# Fitting an antibody to a DUF7352 domain-containing protein

An arginine on a loop of this archaeal DUF7352 domain-containing protein meets both chains of the starting antibody Fv. The site also offers hydrophobic side chains, aspartates and serines. Every structure and outcome here is a computational prediction, untested by experiment.

Target: MKIFKYELKITDYQSLYLFEGAKILHIAEQDGKLFLWALVNPVAKHSWTVKIRIVGKGDSFNDIEEFPDFLGTAIMRSGSLVFHVFANLETKKQ

Starting antibody: VH: EVQLVESGGGLVQPGGSLRLSCAASGFSLSSGYIHWVRQAPGKGLEWVAATNGDGSFTTYADSVKGRFTISADTSKNTAYLQMNSLRAEDTAVYYCAREDEDSGPNLRYWGQGTLVTVSS VL: DIQMTQSPSSLSASVGDRVTITCRASQSILSLLAWYQQKPGKAPKLLIYSASSLQSGVPSRFSGSRSGTDFTLTISSLQPEDFATYYCQQGLDGYTFGQGTKVEIK

A model of the two together, with the target as the first chain:
Amino acid sequence: MKIFKYELKITDYQSLYLFEGAKILHIAEQDGKLFLWALVNPVAKHSWTVKIRIVGKGDSFNDIEEFPDFLGTAIMRSGSLVFHVFANLETKKQ
Amino acid sequence: EVQLVESGGGLVQPGGSLRLSCAASGFSLSSGYIHWVRQAPGKGLEWVAATNGDGSFTTYADSVKGRFTISADTSKNTAYLQMNSLRAEDTAVYYCAREDEDSGPNLRYWGQGTLVTVSS
Amino acid sequence: DIQMTQSPSSLSASVGDRVTITCRASQSILSLLAWYQQKPGKAPKLLIYSASSLQSGVPSRFSGSRSGTDFTLTISSLQPEDFATYYCQQGLDGYTFGQGTKVEIK
Repeated sequence: MKIFKYELKITDYQSLYLFEGAKILHIAEQDGKLFLWALVNPVAKHSWTVKIRIVGKGDSFNDIEEFPDFLGTAIMRSGSLVFHVFANLETKKQ
Repeated sequence: EVQLVESGGGLVQPGGSLRLSCAASGFSLSSGYIHWVRQAPGKGLEWVAATNGDGSFTTYADSVKGRFTISADTSKNTAYLQMNSLRAEDTAVYYCAREDEDSGPNLRYWGQGTLVTVSS
Repeated sequence: DIQMTQSPSSLSASVGDRVTITCRASQSILSLLAWYQQKPGKAPKLLIYSASSLQSGVPSRFSGSRSGTDFTLTISSLQPEDFATYYCQQGLDGYTFGQGTKVEIK
């Protein structure tokens, strides 16, 4: 198992493609960019699609039931940007 | 009471240099972002540069990169804009502005502006 | 990098009219958009932050909304003191302003 770092776009919706059986560890800013760290088995299938929802301070979040899993909060630019990252981790693959 | 007071504007020849100052009171520059925004006569607002108080993050508009330097001196609670290699198109009123933590990255507080004229 | 396309460039309206000004971002900026009012010879004044939040002391006739990358400032009943130029600004990357909308009252 290894820890991989994945850059997230700062956008409302995106898909992150992970190895099967990956465990999401942390959300943080590094060098002005938003990252997700995951514990992965790099010989597993690279076939888990995780849907991600990012909301900012004061944004409406009316679709919380579609993104029930809170991954973390990134505080960027000394607090002037605050992003809350949500996902749906229960999505089954076919 | 938050106040921002710009100074250092004036007439300068093309290719010259000028340093603008933004004296802040009612808050600490170490706790947020300070911006420079300019407005050419009869034109719209143009964002110029931003910094946090410790200088660990600075960013510039493409139009001024390599010519302008934003900085802050937290001991004097003052921000600066060093403008080098000035051009006629840099003629504008220069505002200093501050983000409010409660408003996010939006410019809640503005100074009165200082006029910079670049002319032969 | 992030471009803000504001429309219209100018408009004329009567007192009491509903006025709508739009900005479109060239990419997603979430709700990191502010609206400013500027009167001649004055510094800009923040009206709306986070796309739809009314700044303290701003009359309730002003409102903001977001649909994807399209943002709208609405004045529900235009008043004589609302004669001004209005700007949007994105706050995600590079703090880009729209080009402005001049509102003239007949």

Antibody residues carry H: or L: for the heavy or light chain, and target residues have no prefix. Numbering is sequential along each chain, not by an antibody scheme.

That arginine, R77, initially rests against H:Y33 and H:F57 and hydrogen-bonds with L:Y95, while CDR-L1 reaches D12, D59, L81 and F83. Each step modifies the current lead, the best design so far.

## The light-chain loops and the surroundings of R77

Step 1 is H:E101R + L:L30G + L:L92Y. H:E101 grazes G79, and L:L30 in CDR-L1 lies against T11, D12 and F83. In CDR-L3, L:L92 touches I10 and bonds to R77 through its backbone. The variant is predicted to bind far more weakly. It cannot be placed reliably, perhaps partly because glycine leaves F83 uncovered.

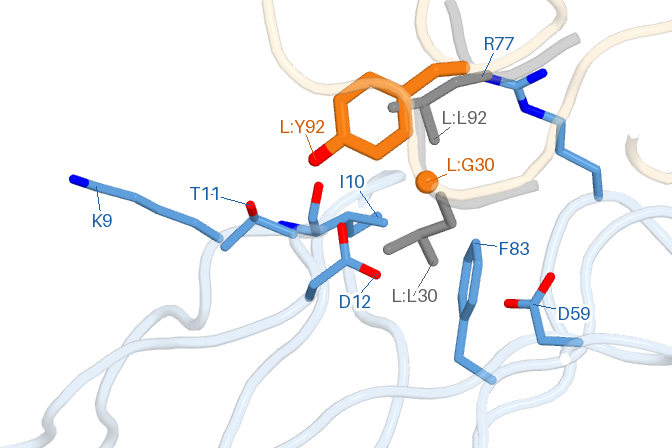
L:L92Y and L:L30G laid onto the earlier pose near I10, D12 and F83, with old side chains gray, new ones orange and target residues blue. Only one of the repeated predictions is pictured each time, with dashes for its possible hydrogen bonds; only those that persist from model to model count as bonds in the text.

Step 2 tries H:Y33E + L:L30K + L:S31R. H:Y33 in CDR-H1 flanks R77, L:L30 covers F83, and L:S31 hydrogen-bonds to D59. These replacements are expected to hurt badly, and no dependable pose emerges. The new charges look complementary to R77, D12 and D59, but burying them may cost more than pairing returns.

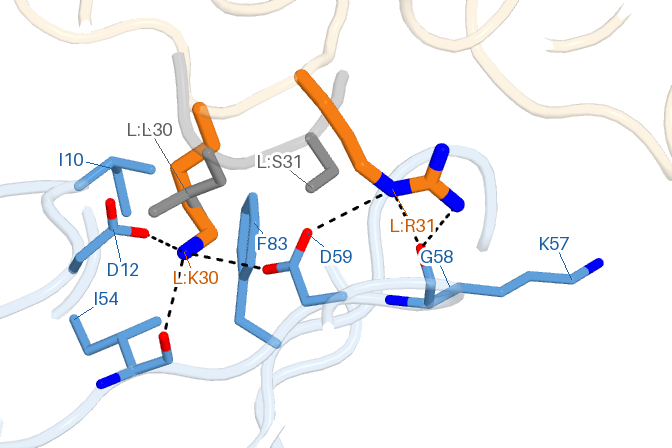
L:L30K and L:S31R near D12, D59 and F83.

In step 3, H:F57T + L:L30V + L:L92E replaces the CDR-H2 ring against R77 and the leucines on F83 and I10. Much weaker binding is predicted, with an uncertain placement. Each replacement removes hydrophobic surface, a plausible shared cause.

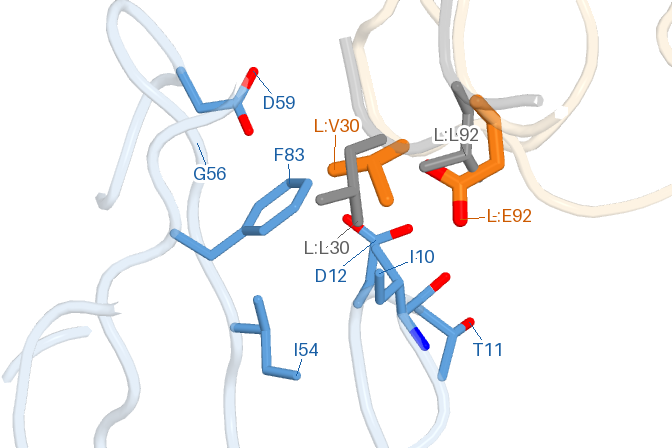
L:L30V and L:L92E, overlaid on the earlier pose, with I10, D12 and F83.

Step 4, H:Y33W + L:S50G + L:L92P, alters two neighbors of R77 and a CDR-L2 serine that brushes K57. It is expected to hurt greatly and yields no trustworthy complex. Proline might distort the backbone that bonds to R77, or tryptophan might crowd that arginine.

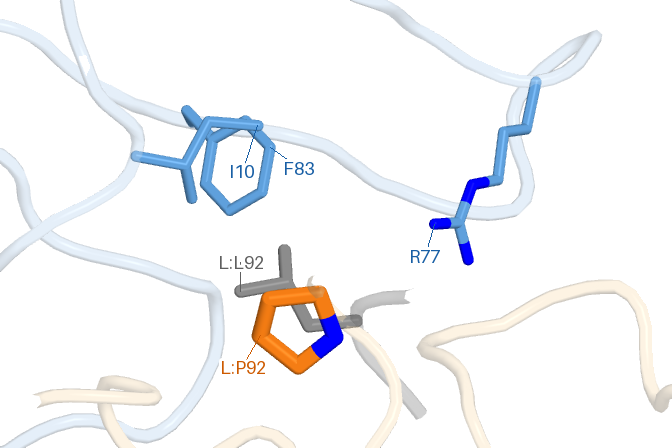
L:L92P beside I10, R77 and F83.

Step 5 makes H:S28T + H:E99R + L:S53K. Neither serine touches the target consistently, and H:E99 in CDR-H3 just reaches S80. The prediction is for far weaker binding, without a settled pose. Such faint contacts do not explain the loss, although added positive charge could repel R77 and K57.

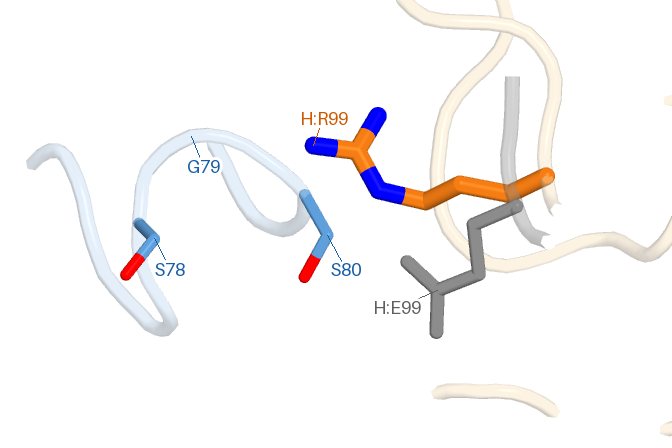
H:E99R near S78, G79 and S80.

## The surface around F83

Step 6 applies H:L107V + L:L30F + L:L32F to the still unchanged starting design. H:L107 has no steady contact, L:L30 meets T11, D12 and F83, and L:L32 lies on L81 and F83. This combination is expected to help, and it becomes the current lead.

L:F30 keeps the leucine's partners and extends to I10, I54 and G56, while L:F32 stays on L81 and F83. Nearby, L:L92 trades I10 for F83, and L:S28 lets go of T11. The larger rings probably fill this hydrophobic patch more completely, though no single replacement can be credited.

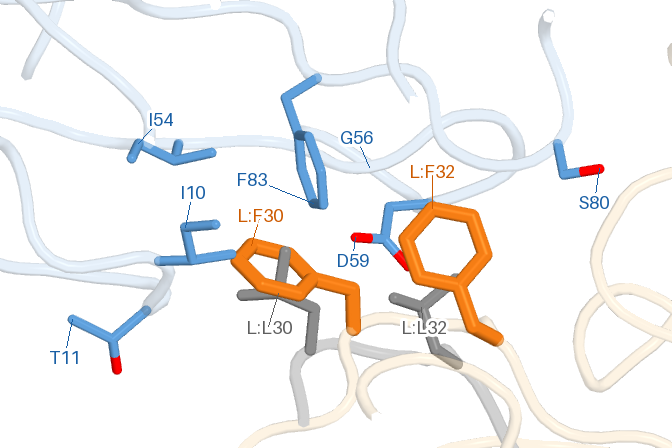
L:L30F and L:L32F with I10, I54, G56 and F83.

Step 7, L:F30L + L:F32A + L:L92F, changes side chains that all touch F83. It is predicted to bind much more weakly than the current lead. No clear pose results, but a ring added in CDR-L3 apparently cannot make up for shrinking both in CDR-L1.

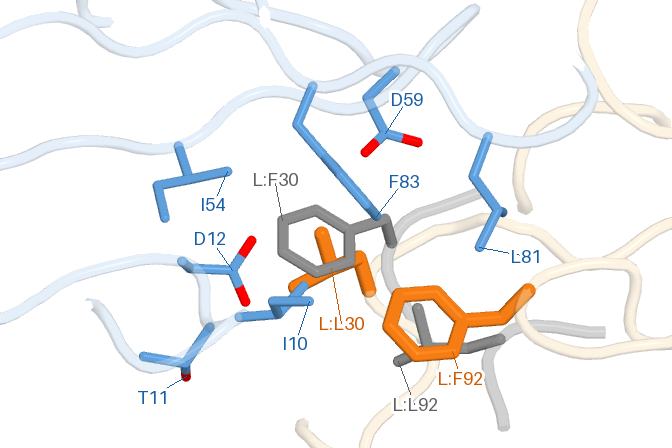
L:F30L and L:L92F near I10, L81 and F83.

Step 8 combines H:E99R + L:F30L + L:G94Q. In the current lead, H:E99 hydrogen-bonds to S80, L:F30 spans the hydrophobic patch, and L:G94 skims R77. The set is expected to hurt severely and leaves the placement unresolved. Losing both the ring and the acidic partner for S80 may be responsible.

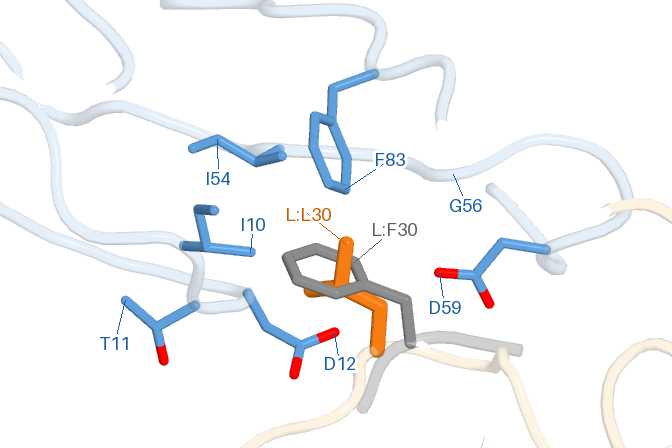
L:F30L among I10, I54 and F83.

Step 9 is L:F30L + L:F32E + L:G91I, replacing both rings on F83 and a glycine whose backbone bonds to R77. Predicted binding is far weaker. L:I91 keeps that bond, but L:L30 falls short of I10, I54 and G56, L:E32 only grazes the patch, and L:S31 loses its backbone bond to D59. A carboxylate probably suits L81 and F83 poorly.

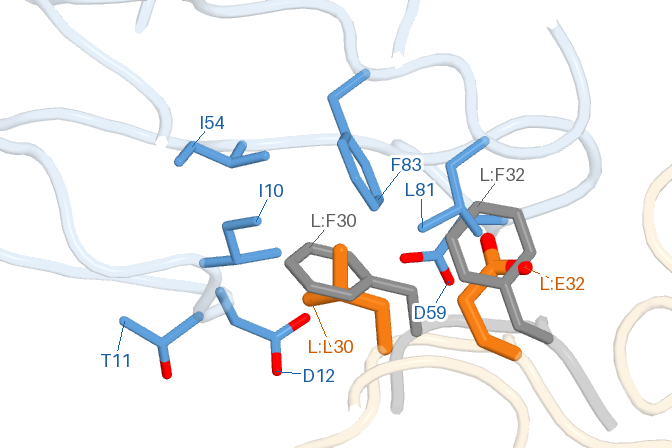
L:F30L and L:F32E with D59, L81 and F83.

Step 10 introduces H:D102N + H:P105L + L:F30L. Besides the ring on the patch, it affects CDR-H3, where the backbone of H:D102 bonds to K57 and H:P105 rests on L81. It is expected to hurt considerably. With no reliable complex to inspect, a looser loop and a less filled patch are only possible explanations.

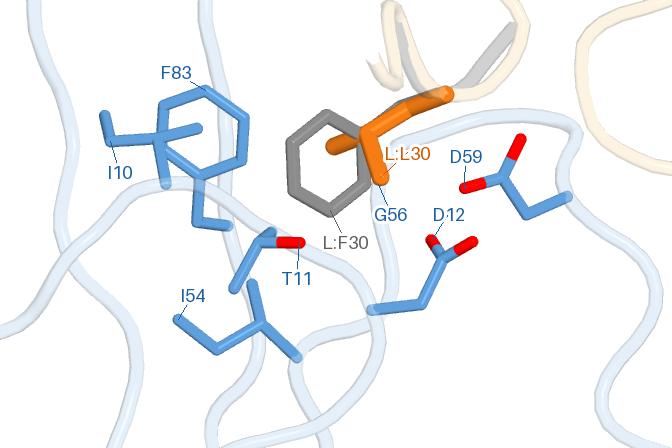
L:F30L beside T11, D12, I54 and F83.

Step 11, L:F30H + L:F32L + L:L92D, again changes the side chains gathered around F83. The variant is predicted to bind far more weakly, and its position is uncertain. Histidine keeps a ring, but both it and aspartate may be too polar for this surface.

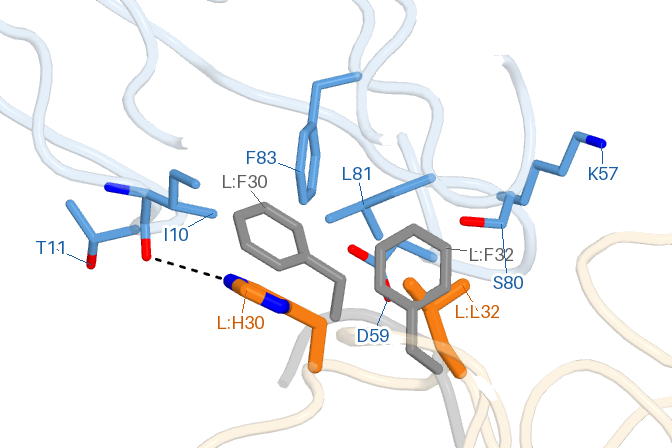
L:F30H and L:F32L near I10, L81 and F83.

## The heavy chain along R77, S78 and S80

Step 12 makes H:Y33H + H:T58I + H:N106T. In the current lead, H:Y33 only brushes R77, S78 and S80, and the other two residues make no lasting contact. Tighter binding is predicted, so all three replacements are carried forward.

H:H33 hydrogen-bonds to the backbone of R77 and sits against S78. H:N52 gains a hydrogen bond to S78, the backbone of H:E101 bonds to K57, and H:P105 reaches S80, although L:L92 leaves F83. The smaller, polar ring may let the heavy chain settle closer. H:I58 and H:T106 still have no steady target partner, but could contribute by shaping their loops.

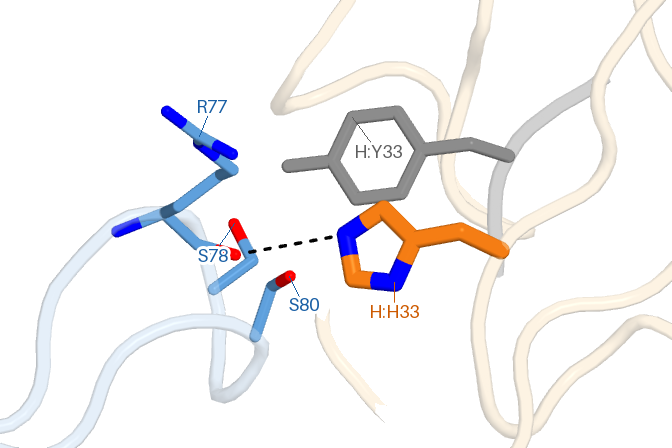
H:Y33H with R77, S78 and S80.

Step 13 tries H:S56F + H:P105V + L:S28A. H:S56 skims S78, H:P105 lies against S80 and L81, and L:S28 hydrogen-bonds to D12. Together they are expected to hurt substantially. Valine keeps the proline's partners and phenylalanine gains none. Alanine touches T11 but gives up the D12 bond, and H:E99 loses its bond to S80. The missing polar contacts are a likely cause.

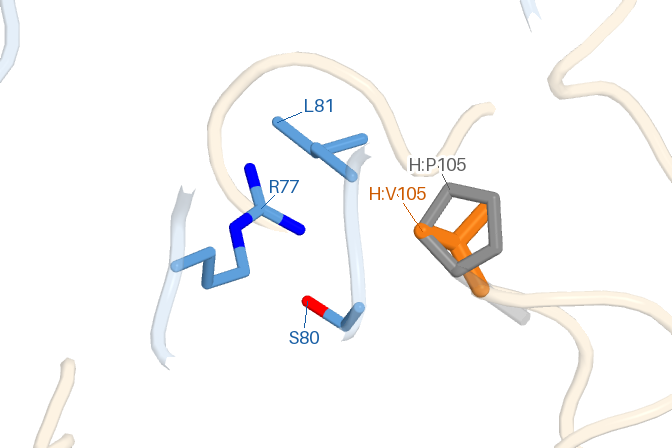
H:P105V near R77, S80 and L81.

In step 14, H:N52S + H:E99D + H:D102Q replaces the hydrogen-bond partners of S78 and S80, plus an aspartate lightly touching K57. This design is predicted to bind much more weakly. H:S52 and H:D99 barely reach their serines, H:Q102 stays marginal, and H:P105 slips off S80. Similar chemistry seems insufficient when a side chain is too short.

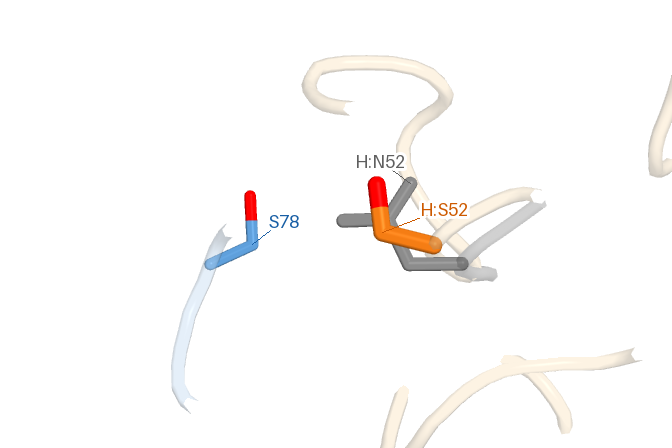
H:N52S beside S78.

Step 15 is H:H33R + H:S56V + L:Y95R. H:H33 contacts R77 and S78, H:S56 grazes S78, and L:Y95 both lies against R77 and hydrogen-bonds to it. These changes are expected to hurt badly. H:R33 retains the bond to the R77 backbone and adds one to S80, but H:N52 and H:E99 lose their serine bonds, and H:V56 has no steady partner. L:R95 puts positive charge beside R77, probably repelling it.

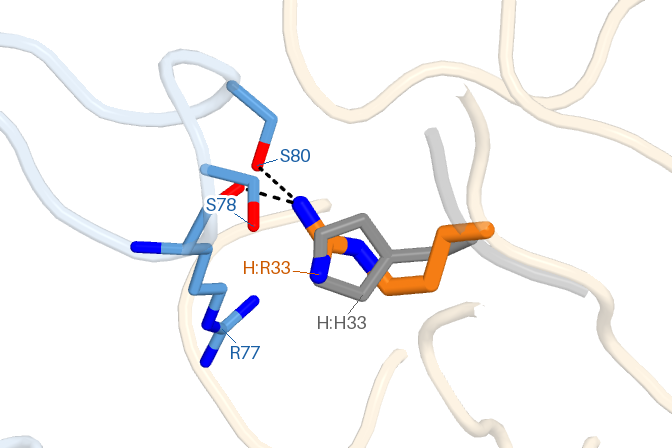
H:H33R near R77, S78 and S80, with the old binder laid onto the new pose.

## Across the site from D12 to R77

Step 16, H:H33Y + L:F30L + L:F32L, restores the starting residues in place of the histidine by S78 and the rings on F83. Binding is predicted to be weaker. H:Y33 still bonds to the R77 backbone, but the contacts that H:N52, H:E101 and H:P105 gained in step 12 disappear. L:L30 loses I10 and I54, and L:L32 loses G56. This suggests that the three positions matter as a group, without separating their contributions.

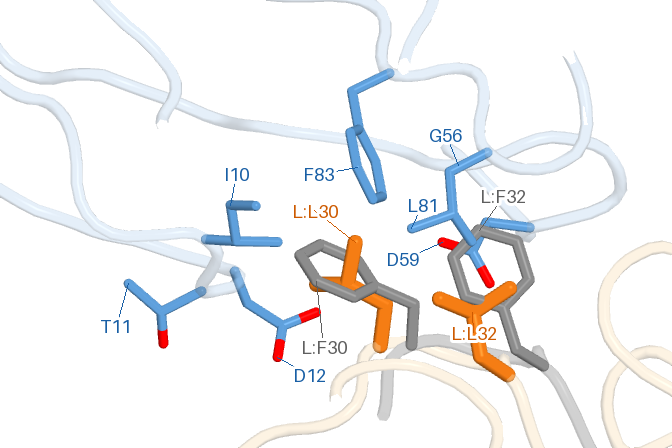
L:F30L and L:F32L with I10, G56, L81 and F83.

Step 17 applies H:N52G + L:S28A + L:G91D to residues that hydrogen-bond to S78, D12 and R77, respectively. The result is predicted to bind far more weakly and has no convincing pose. Glycine and alanine cannot supply the side-chain bonds, and aspartate may fit poorly where L:G91 brought its backbone up to R77.

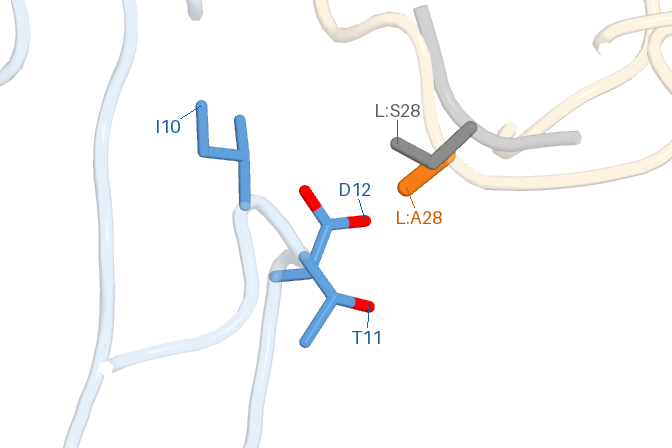
L:S28A near I10, T11 and D12.

Step 18 combines H:P105V + L:D93Y + L:Y95L. The proline rests on S80 and L81, L:D93 brushes R77, and L:Y95 holds that arginine. The combination is expected to hurt greatly. L:L95 loses steady contact, L:Y93 grazes I10, and H:V105 shifts to R77. Salt bridges appear from H:E99 to R77 and from H:D102 to K57, while H:H33, H:N52 and H:E101 lose their hydrogen bonds. The new charge pairs apparently do not repay the disrupted fit.

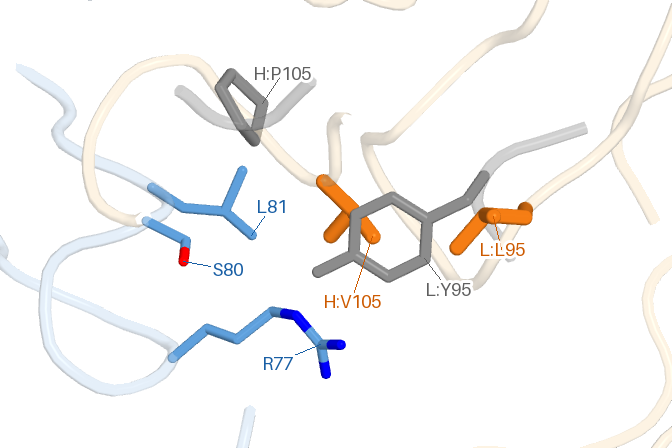
H:P105V and L:Y95L with R77, S80 and L81.

## The whole interface

The best design is the one from step 12, carrying H:Y33H + H:T58I + H:N106T + H:L107V + L:L30F + L:L32F. It is predicted to bind far more tightly than the starting antibody, with moderate confidence in the modelled interface.

Final antibody: VH: EVQLVESGGGLVQPGGSLRLSCAASGFSLSSGHIHWVRQAPGKGLEWVAATNGDGSFITYADSVKGRFTISADTSKNTAYLQMNSLRAEDTAVYYCAREDEDSGPTVRYWGQGTLVTVSS VL: DIQMTQSPSSLSASVGDRVTITCRASQSIFSFLAWYQQKPGKAPKLLIYSASSLQSGVPSRFSGSRSGTDFTLTISSLQPEDFATYYCQQGLDGYTFGQGTKVEIK

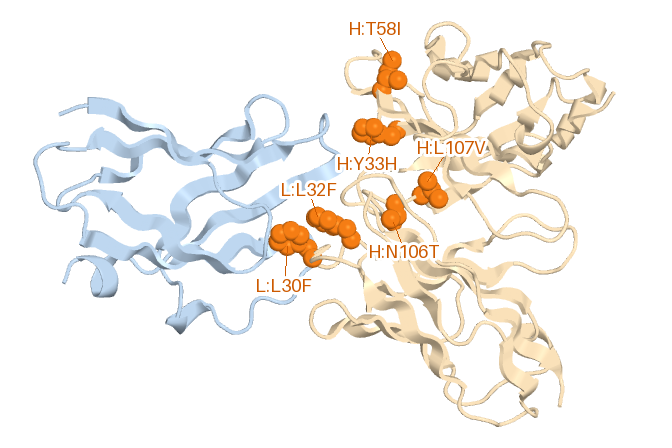
The final complex, with the target pale blue, the antibody pale orange and side chains that differ from the start as orange spheres.

On the hydrophobic patch of I10, I54, L81 and F83, the predictions favor large nonpolar rings at L:F30 and L:F32, with L:L92 and H:P105 alongside. They also favor polar partners at its acidic edge, where L:S28 bonds to D12, L:S31 bonds to D59, and framework residue L:R66 forms salt bridges with both.

Around R77, the favored arrangement uses the aromatic side chains of H:F57 and L:Y95, backbone bonds from L:G91 and L:L92, and a compact polar ring at H:H33. For S78 and S80, it uses hydrogen-bond partners with enough reach, H:N52 and H:E99.

The predictions argue against small or charged residues on the hydrophobic patch, positive charge beside R77, and shortened partners for the serines. Because replacements always came in groups, these preferences are firmer for combinations than for any single position.